# Reviewing a minibinder against a Psychroflexus DUF192 protein

A binder at this site has to satisfy two kinds of chemistry at once. The target, a DUF192 domain-containing protein from Psychroflexus, presents a greasy N-terminal helix alongside a patch where aromatic rings lie among acidic and basic side chains. The task is to cover the nonpolar surface without stranding a charge or a hydrogen-bonding group.

Target sequence: MQKLKILVALNIIGALFSCQTDKNKETDLTQAFSFRKDTLLKFVKDMDTLPFTFEIELAKSDYQKETGLMHRKQMKTNRGMLFIYEDQRKRQTFYMKNTFIPLDLIYLNSELEIVDFNLDTKPLSEDYISSEIPSMFVLELNAGQVNQLTIKKGDQVVLK

Starting binder, a 63-residue design with three helices: MTAEELIAAAREEARRRGVPRQIEEDFLEFLARQLARVPEETDLAVTLKYFGQMLEDVRERMQ

In silico complex, binder last:
Amino acid sequence: MQKLKILVALNIIGALFSCQTDKNKETDLTQAFSFRKDTLLKFVKDMDTLPFTFEIELAKSDYQKETGLMHRKQMKTNRGMLFIYEDQRKRQTFYMKNTFIPLDLIYLNSELEIVDFNLDTKPLSEDYISSEIPSMFVLELNAGQVNQLTIKKGDQVVLK
Amino acid sequence: MTAEELIAAAREEARRRGVPRQIEEDFLEFLARQLARVPEETDLAVTLKYFGQMLEDVRERMQ
Repeated sequence: MQKLKILVALNIIGALFSCQTDKNKETDLTQAFSFRKDTLLKFVKDMDTLPFTFEIELAKSDYQKETGLMHRKQMKTNRGMLFIYEDQRKRQTFYMKNTFIPLDLIYLNSELEIVDFNLDTKPLSEDYISSEIPSMFVLELNAGQVNQLTIKKGDQVVLK
Repeated sequence: MTAEELIAAAREEARRRGVPRQIEEDFLEFLARQLARVPEETDLAVTLKYFGQMLEDVRERMQ
């Protein structure tokens, strides 16, 4: 029974994964943690769309959200990650485990309006980072972007 | 199956498929945490779900 269930599980997993042959395992980590452009994002301040465009990687699945920007060595200044949740709740379990890039965390409600921030997070810290304001999205940018762009609570984002 | 047996099976399958070692280690730690939170009878279904999520993410990046 256990061995048969394991064999069935292996067959199902095998059907889900199309393996690419890799000639150099040491370069796999660079490719495996490369940025993926899933969408574009712009900020809206006082009804005006700002001219800057961010390339955004999406974290939708539980696995993607757990991984986040872990192991990334750097991120271009016009890039970020958007965490997408299915409910508007307090976000209380973010941390910087295995995360080398200092980040600004921007919390968004279901209408893509900015409701809270946690700025300049400490690399590699396993302390939880939280917001007491319910949110449905969390946007991670390089630390300093919120101040440089003068982004404030009440500003919005639009996805393209 | 015990959580230990499932984690061992997931490790073997990740290695057989050439999943990068750092991704394997992160995933197995994540899987162990999830299995500790769920009823034992759901362990297989939870393992398949998250292993599939990990493989899909790897596939999207390794193209």

All structures and outcomes here reflect how a prediction model sees the interface, and none is a laboratory measurement. Each trial makes one or more swaps in the binder and is compared with the parent, the best design up to that point.

## Trial 1: I23V

Binder I23, in helix 2, rests against target A32 and F33. With valine there, computed binding goes up sharply, and the variant becomes the parent. V23 only grazes target A32, F33 and Y63, while binder M62 picks up target T21. The smaller side chain may let the helix seat more comfortably, though the contacts alone do not explain so large a gain.

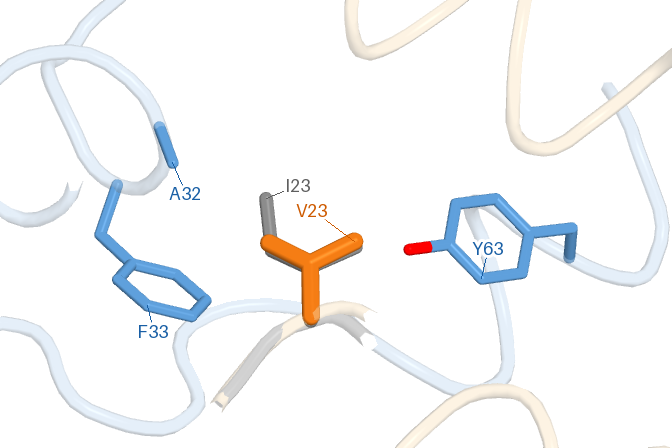
I23V beside target A32, F33 and Y63, with the old side chain gray, the new one orange and target residues blue. These views use one predicted model apiece and draw its polar contacts as dashes; the text follows the consensus of the predictions, so the two can differ.

## Trial 2: Q53E + M62Q

In helix 3, binder Q53 lies against target S61 and hydrogen-bonds to the target's Y63 backbone, while binder M62 covers target T21, D28, Q31 and A32. The pair ranks worse than the parent. E53 keeps the same contacts, but Q62 merely brushes its neighbors. Lost methionine packing is a plausible cause, though neither swap is tested alone.

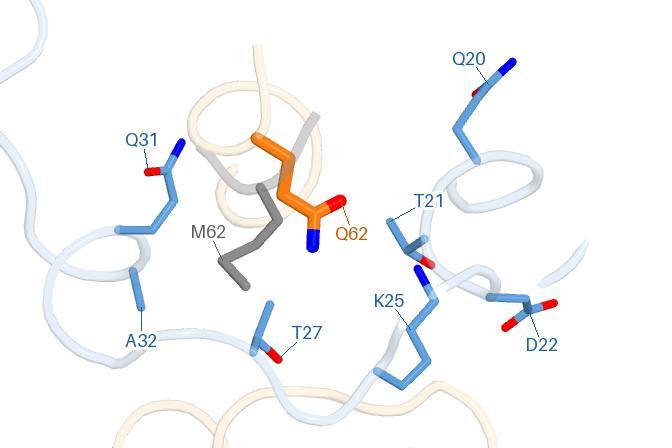
M62Q near target T21, K25, T27, Q31 and A32.

## Trial 3: E29P + M62F

Binder E29, in helix 2, forms a salt bridge with target K97, and binder M62 packs around target Q31 and A32. Computed binding drops steeply, and the model finds no placement it trusts. Proline removes the charge and a backbone hydrogen bond within the helix, so it is a natural suspect, but phenylalanine may contribute.

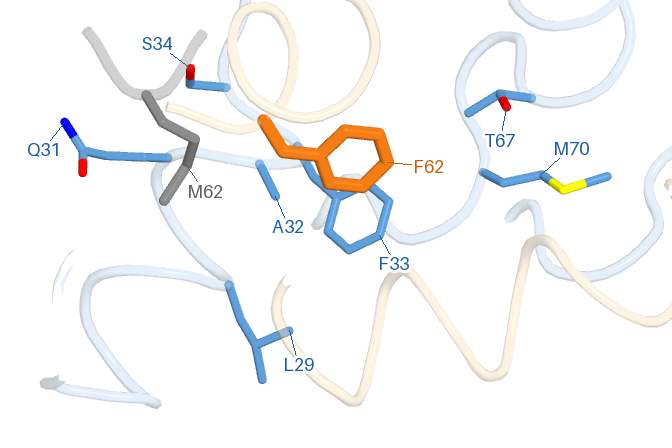
M62F laid onto the parent's pose, near target Q31, A32 and F33.

## Trial 4: R17L + E60P

Binder R17, in helix 1, hydrogen-bonds to the backbone of target N11 and G14, and binder E60 pairs with target R36. The variant scores far below the parent, with no reliable docked structure. Neither new side chain can make those polar contacts, and proline probably disturbs the end of helix 3.

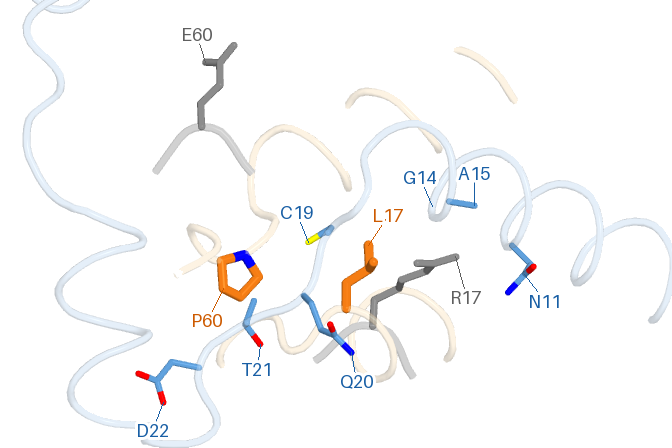
R17L + E60P laid onto the parent's pose, with target N11, G14 and A15 among the residues drawn.

## Trial 5: R17L + Q22L + Q53E

Binder R17 holds the backbone of the target's first helix, and binder Q53 that of target Y63. Binder Q22, in helix 2, touches target F33 and hydrogen-bonds to target H71. The combination is predicted to be very harmful. L17 lies on target G14 and F17, L22 on target L29, F33 and H71, and E53 keeps its contacts. The added nonpolar contact apparently fails to repay the hydrogen bonds lost at 17 and 22.

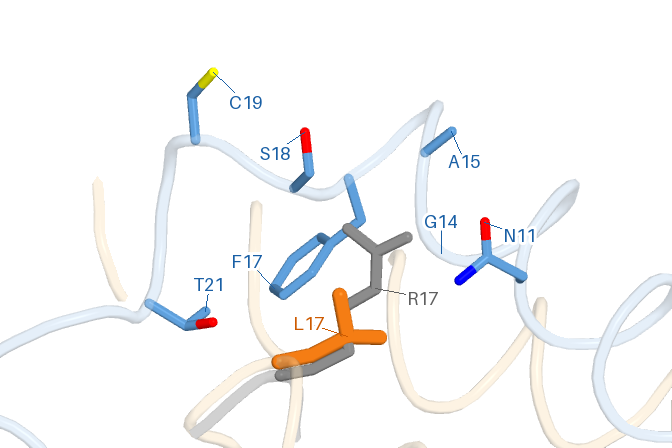
R17L near target N11, G14 and F17.

## Trial 6: F51H

Binder F51, in helix 3, sits against target L10. Histidine ranks worse. It still reaches that leucine, but a smaller, polar ring is probably a poorer partner for a hydrocarbon side chain.

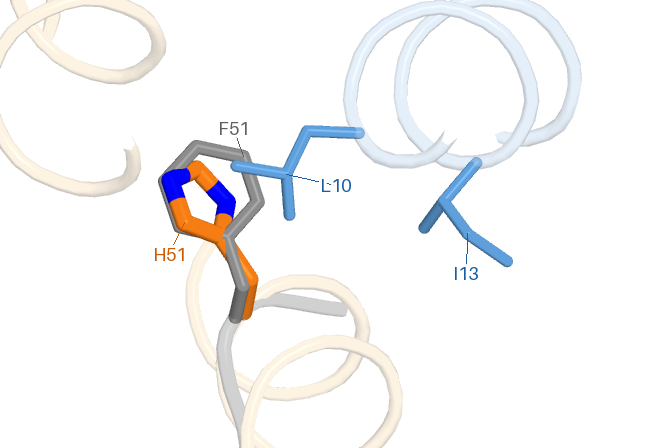
F51H beside target L10 and I13.

## Trial 7: R17L + Q53E

Binder R17 and Q53 both bond to target backbone, the first at N11 and G14, the second at Y63. This variant scores below the parent. L17 retains only packing on target G14, while E53 keeps its hydrogen bond, which casts suspicion on the leucine. The fall is smaller than in trial 5, suggesting that Q22L adds a cost in that setting.

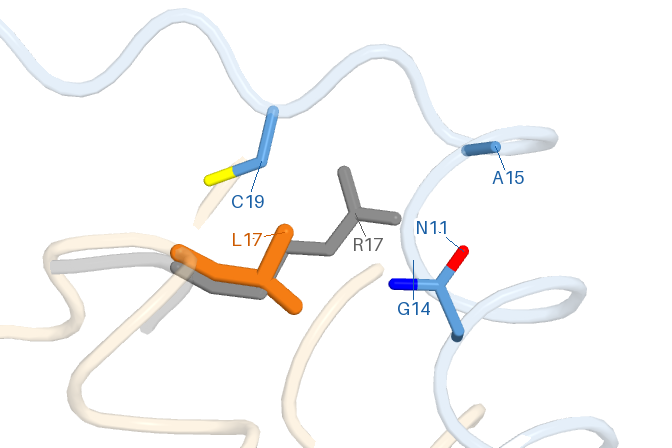
R17L near target N11, G14 and A15.

## Trial 8: E12M + M62F

Binder E12, in helix 1, touches target L7, and binder M62 spans target T21, D28, Q31 and A32. Together the swaps send computed binding far down. M12 meets target L10, and F62 meets target T27, Q31 and A32. A rigid ring may fit this mostly polar stretch less well than flexible methionine, but the blame cannot be divided.

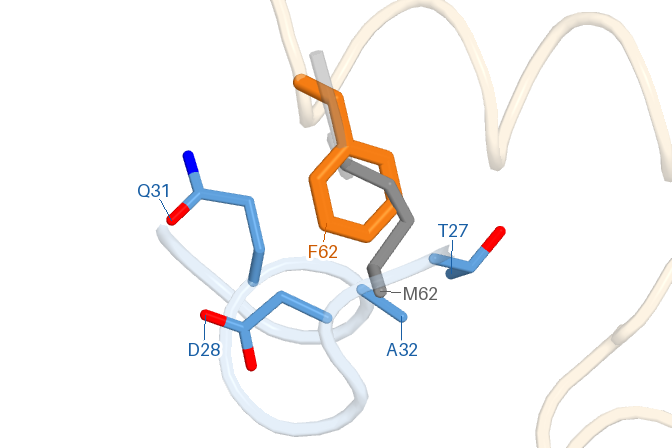
M62F near target T27, D28, Q31 and A32, with the old binder laid onto the new pose.

## Trial 9: Q22F + F27L + R61I

Binder Q22 contacts target F33 and H71, and binder F27 packs against target Y63. Binder R61, near the end of helix 3, touches target A32, bonds to the target's S34 backbone and pairs with target E57, despite nearby target R36 and R72. The variant ranks much worse and cannot be placed with confidence. Losing polar links and an aromatic contact together may be too much.

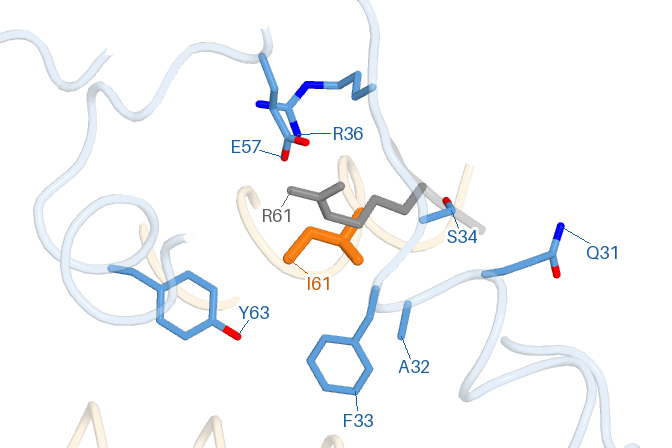
R61I laid onto the parent's pose, near target A32, S34, R36 and E57.

## Trial 10: D26N + Q53E

Binder D26, in helix 2, hydrogen-bonds to target H71, and binder Q53 to the backbone of target Y63. Computed binding goes up, and both swaps pass into the new parent. N26 bonds to target Y63, T67 and H71, while E53 engages the backbone of both target D62 and Y63. Asparagine can donate as well as accept hydrogen bonds, which may suit these hydroxyl-bearing neighbors. Neither swap is isolated, so they share the credit.

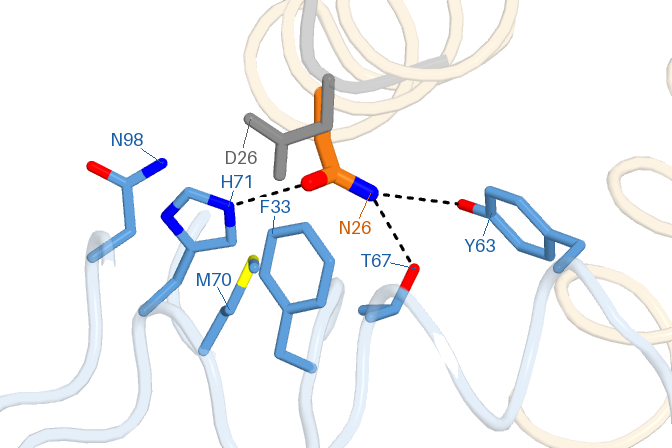
D26N among target Y63, T67 and H71.

## Trial 11: E29D + Y50M + R61Q

Binder E29 pairs with target K97, binder Y50 in helix 3 hydrogen-bonds to target D62, and binder R61 links target S34 and E57. The set is predicted to be strongly harmful, leaving no dependable pose. Glutamine cannot preserve the arginine's salt bridge, which is one possible cause among three changes.

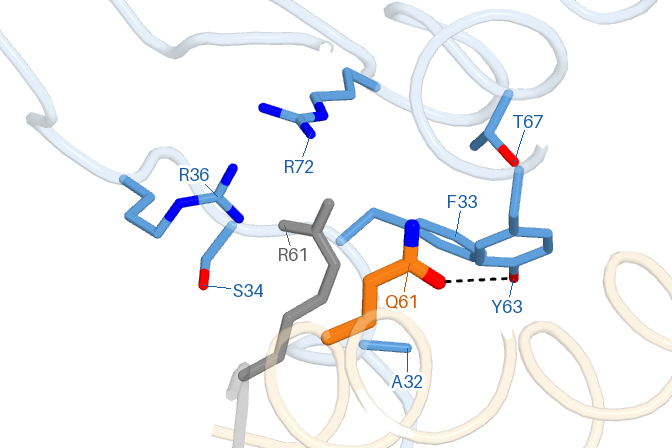
R61Q near target A32, S34, R36 and R72.

## Trial 12: E53V

Binder E53 rests on target S61 and bonds to the backbone of target D62 and Y63. Valine scores below the parent. It packs against target Y63 but offers no side-chain hydrogen bonds. The position seems to want an acceptor for exposed backbone NH groups, a role that glutamine and glutamate can both fill.

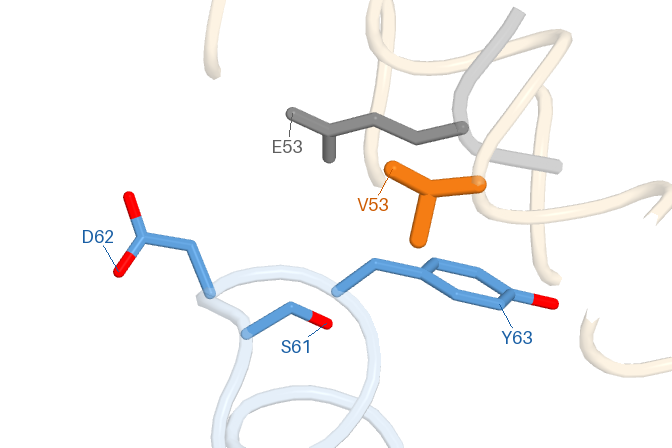
E53V beside target S61, D62 and Y63.

## Trial 13: Q22M + V23E + L44S

Binder Q22 touches target F33, binder V23 touches target A32 and F33, and binder L44, in helix 3, meets target I6. Computed binding goes down heavily, and the binder shifts. M22 lies on target H71, E23 presses against target F33, and S44 only skims target L16. A charge beside a phenyl ring and lost packing on the greasy helix could both be costly.

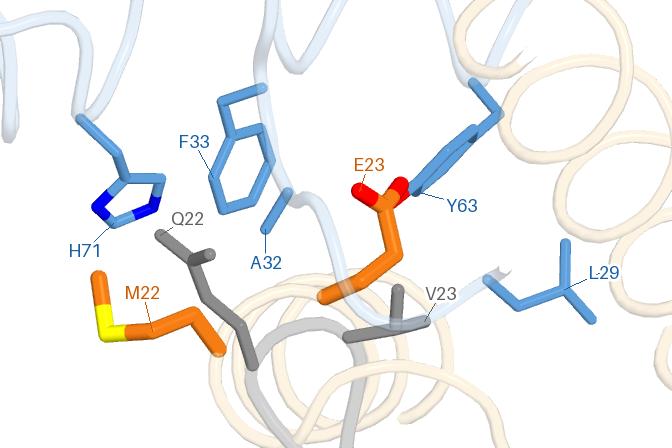
V23E + Q22M near target A32, F33 and H71.

## Trial 14: F51Q + R61L

Binder F51 covers target L10, while binder R61 makes its links to target S34 and E57. The pair ranks far worse, and the pose moves. Q51 has no lasting contact, and L61 hardly reaches target A32 and S34. Each swap plausibly mismatches its surroundings, one putting an amide by a leucine and the other taking away an acid's partner.

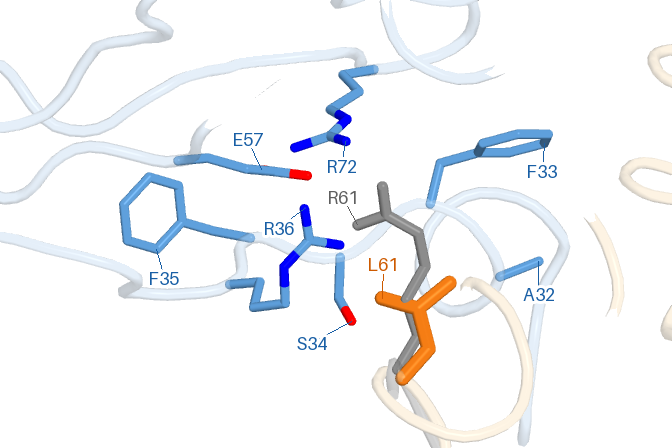
R61L near target A32, S34, R36 and E57.

## Trial 15: F30D + L48Y

Binder F30, in helix 2, packs against target D62, Y63 and E66. Binder L48, in helix 3, nestles among target A9, L10 and I13. The variant scores far below the parent, and its placement is uncertain. Aspartate would face two target acids, and tyrosine may crowd the aliphatic patch.

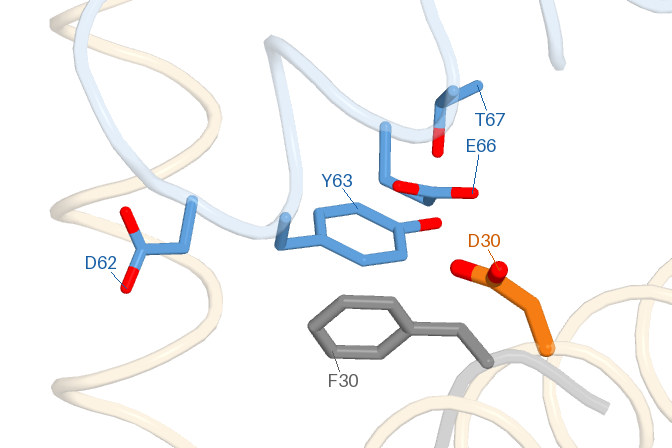
F30D laid onto the parent's pose, beside target D62, Y63 and E66.

## Trial 16: A9R + R17L + D57Y

Binder A9, in helix 1, grazes target I6 and L10, and binder R17 bonds to the target's L10 backbone. Binder D57, in helix 3, pairs with target R36, bonds to target Q64 and touches target Y63. These swaps are predicted to be very harmful. R9 lies on target L10 and L17 on target G14, while Y57 packs against target F33, Y63 and T67 and bonds to target R72. The new contacts may not offset the lost salt bridge and backbone bond.

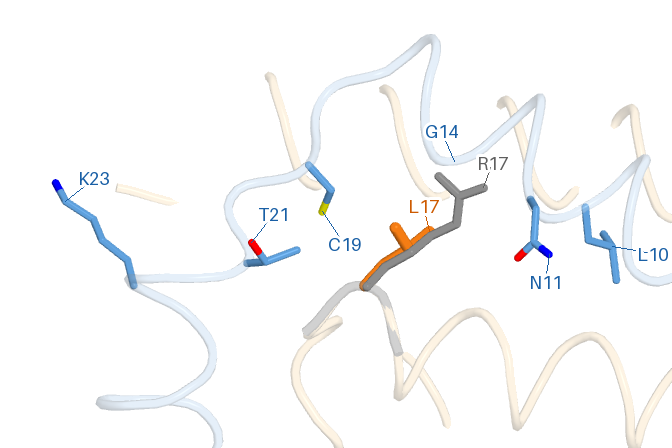
R17L near target L10, N11 and G14.

## Trial 17: E56D

Binder E56, in helix 3, leans on target F17. Shortening it is predicted to be harmless, with no clear gain, so the parent stays. D56 makes no persistent contact, and the pose shifts, releasing binder M1 and L6 from target I6. Those contacts appear to be dispensable here.

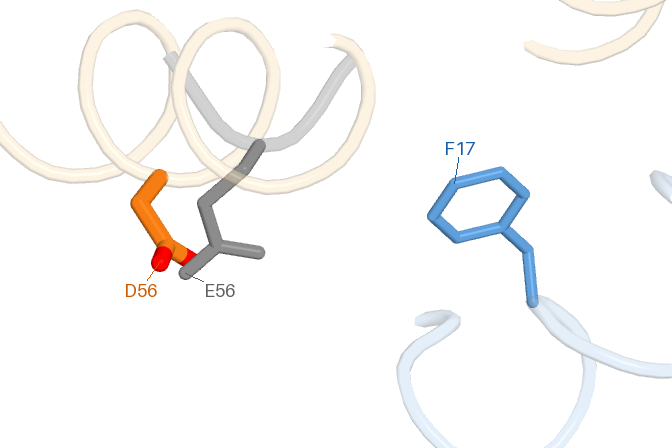
E56D beside target F17.

## Trial 18: R21K + E29D + Y50L

Binder R21, in helix 2, has no regular target partner, binder E29 pairs with target K97, and binder Y50 packs against and bonds to target D62. The variant ranks better and becomes the parent. K21 brushes target L29, D29 keeps the salt bridge, and L50 lightly touches target D62 and Y63. Binder R33 gains a hydrogen bond to target Y95, while binder N26 loses its bond to target Y63. The contacts single out no cause, but they show that an improved design can carry D29 and do without the tyrosine.

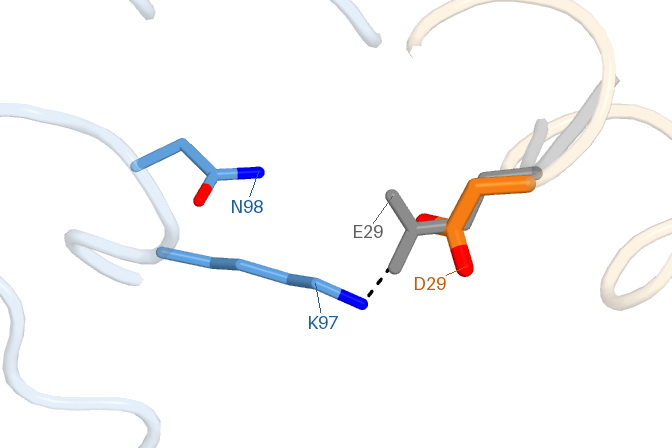
E29D near target K97 and N98.

## Trial 19: G18F

Binder G18, in the loop after helix 1, has no consistent contact with the target. Phenylalanine leaves computed binding about level, and the parent is kept. F18 reaches target T21, but a ring on this polar stretch seems to add little.

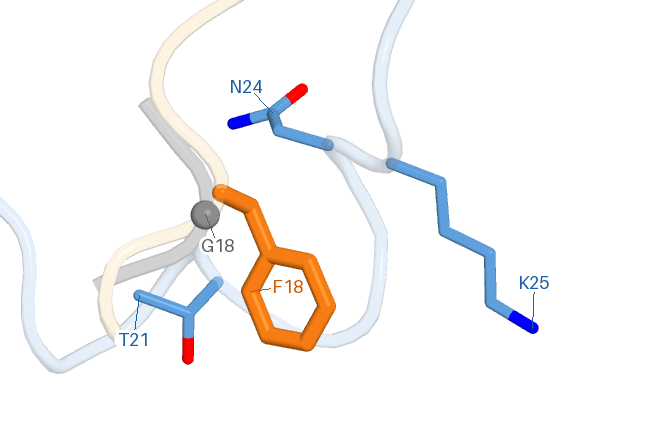
G18F near target T21, N24 and K25.

## What the target wants from a binder

The best design comes from trial 18 and carries R21K + I23V + D26N + E29D + Y50L + Q53E. It ranks far better than the start, and its interface is predicted with confidence.

Final binder sequence: MTAEELIAAAREEARRRGVPKQVEENFLDFLARQLARVPEETDLAVTLKLFGEMLEDVRERMQ

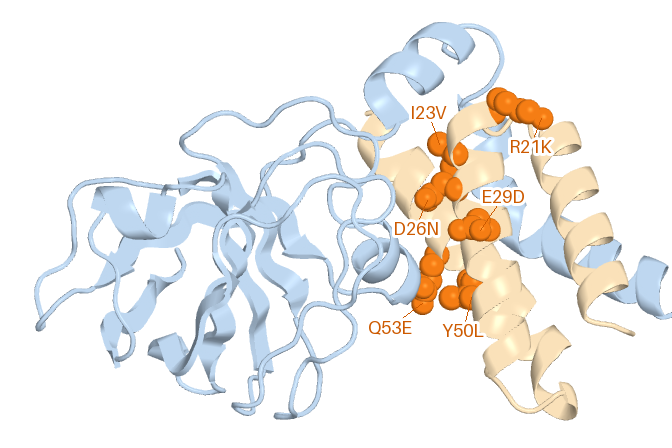
The final complex, with the target pale blue, the binder pale orange and side chains that differ from the start shown as orange spheres.

The predictions favor nonpolar cover for the target's first helix, supplied by binder L44, L48, F51 and L55 against target I6, A9, L10, I13 and F17. Binder F27, F30 and M54 surround target Y63. Beside target F33, binder position 23 does much better with valine than with isoleucine, the clearest single-swap gain.

Around that packing, the favored design uses matched polar groups. Binder N26 bonds to target T67 and H71, binder E53 accepts hydrogen bonds from the target's D62 and Y63 backbone, and binder R17 holds the backbone of the target's first helix. Binder D29 pairs with target K97, binder D57 and E60 with target R36, and binder R33, K49 and R61 with target E66, D62 and E57 respectively.

Single swaps argue against histidine at binder position 51 and valine at 53. Evidence from combined swaps is less specific, but it warns against helix prolines, acids at 23 or 30, and replacing binder R17, Q22, R61 or M62. Positions 18 and 56 tolerate the changes tried, without predicted benefit.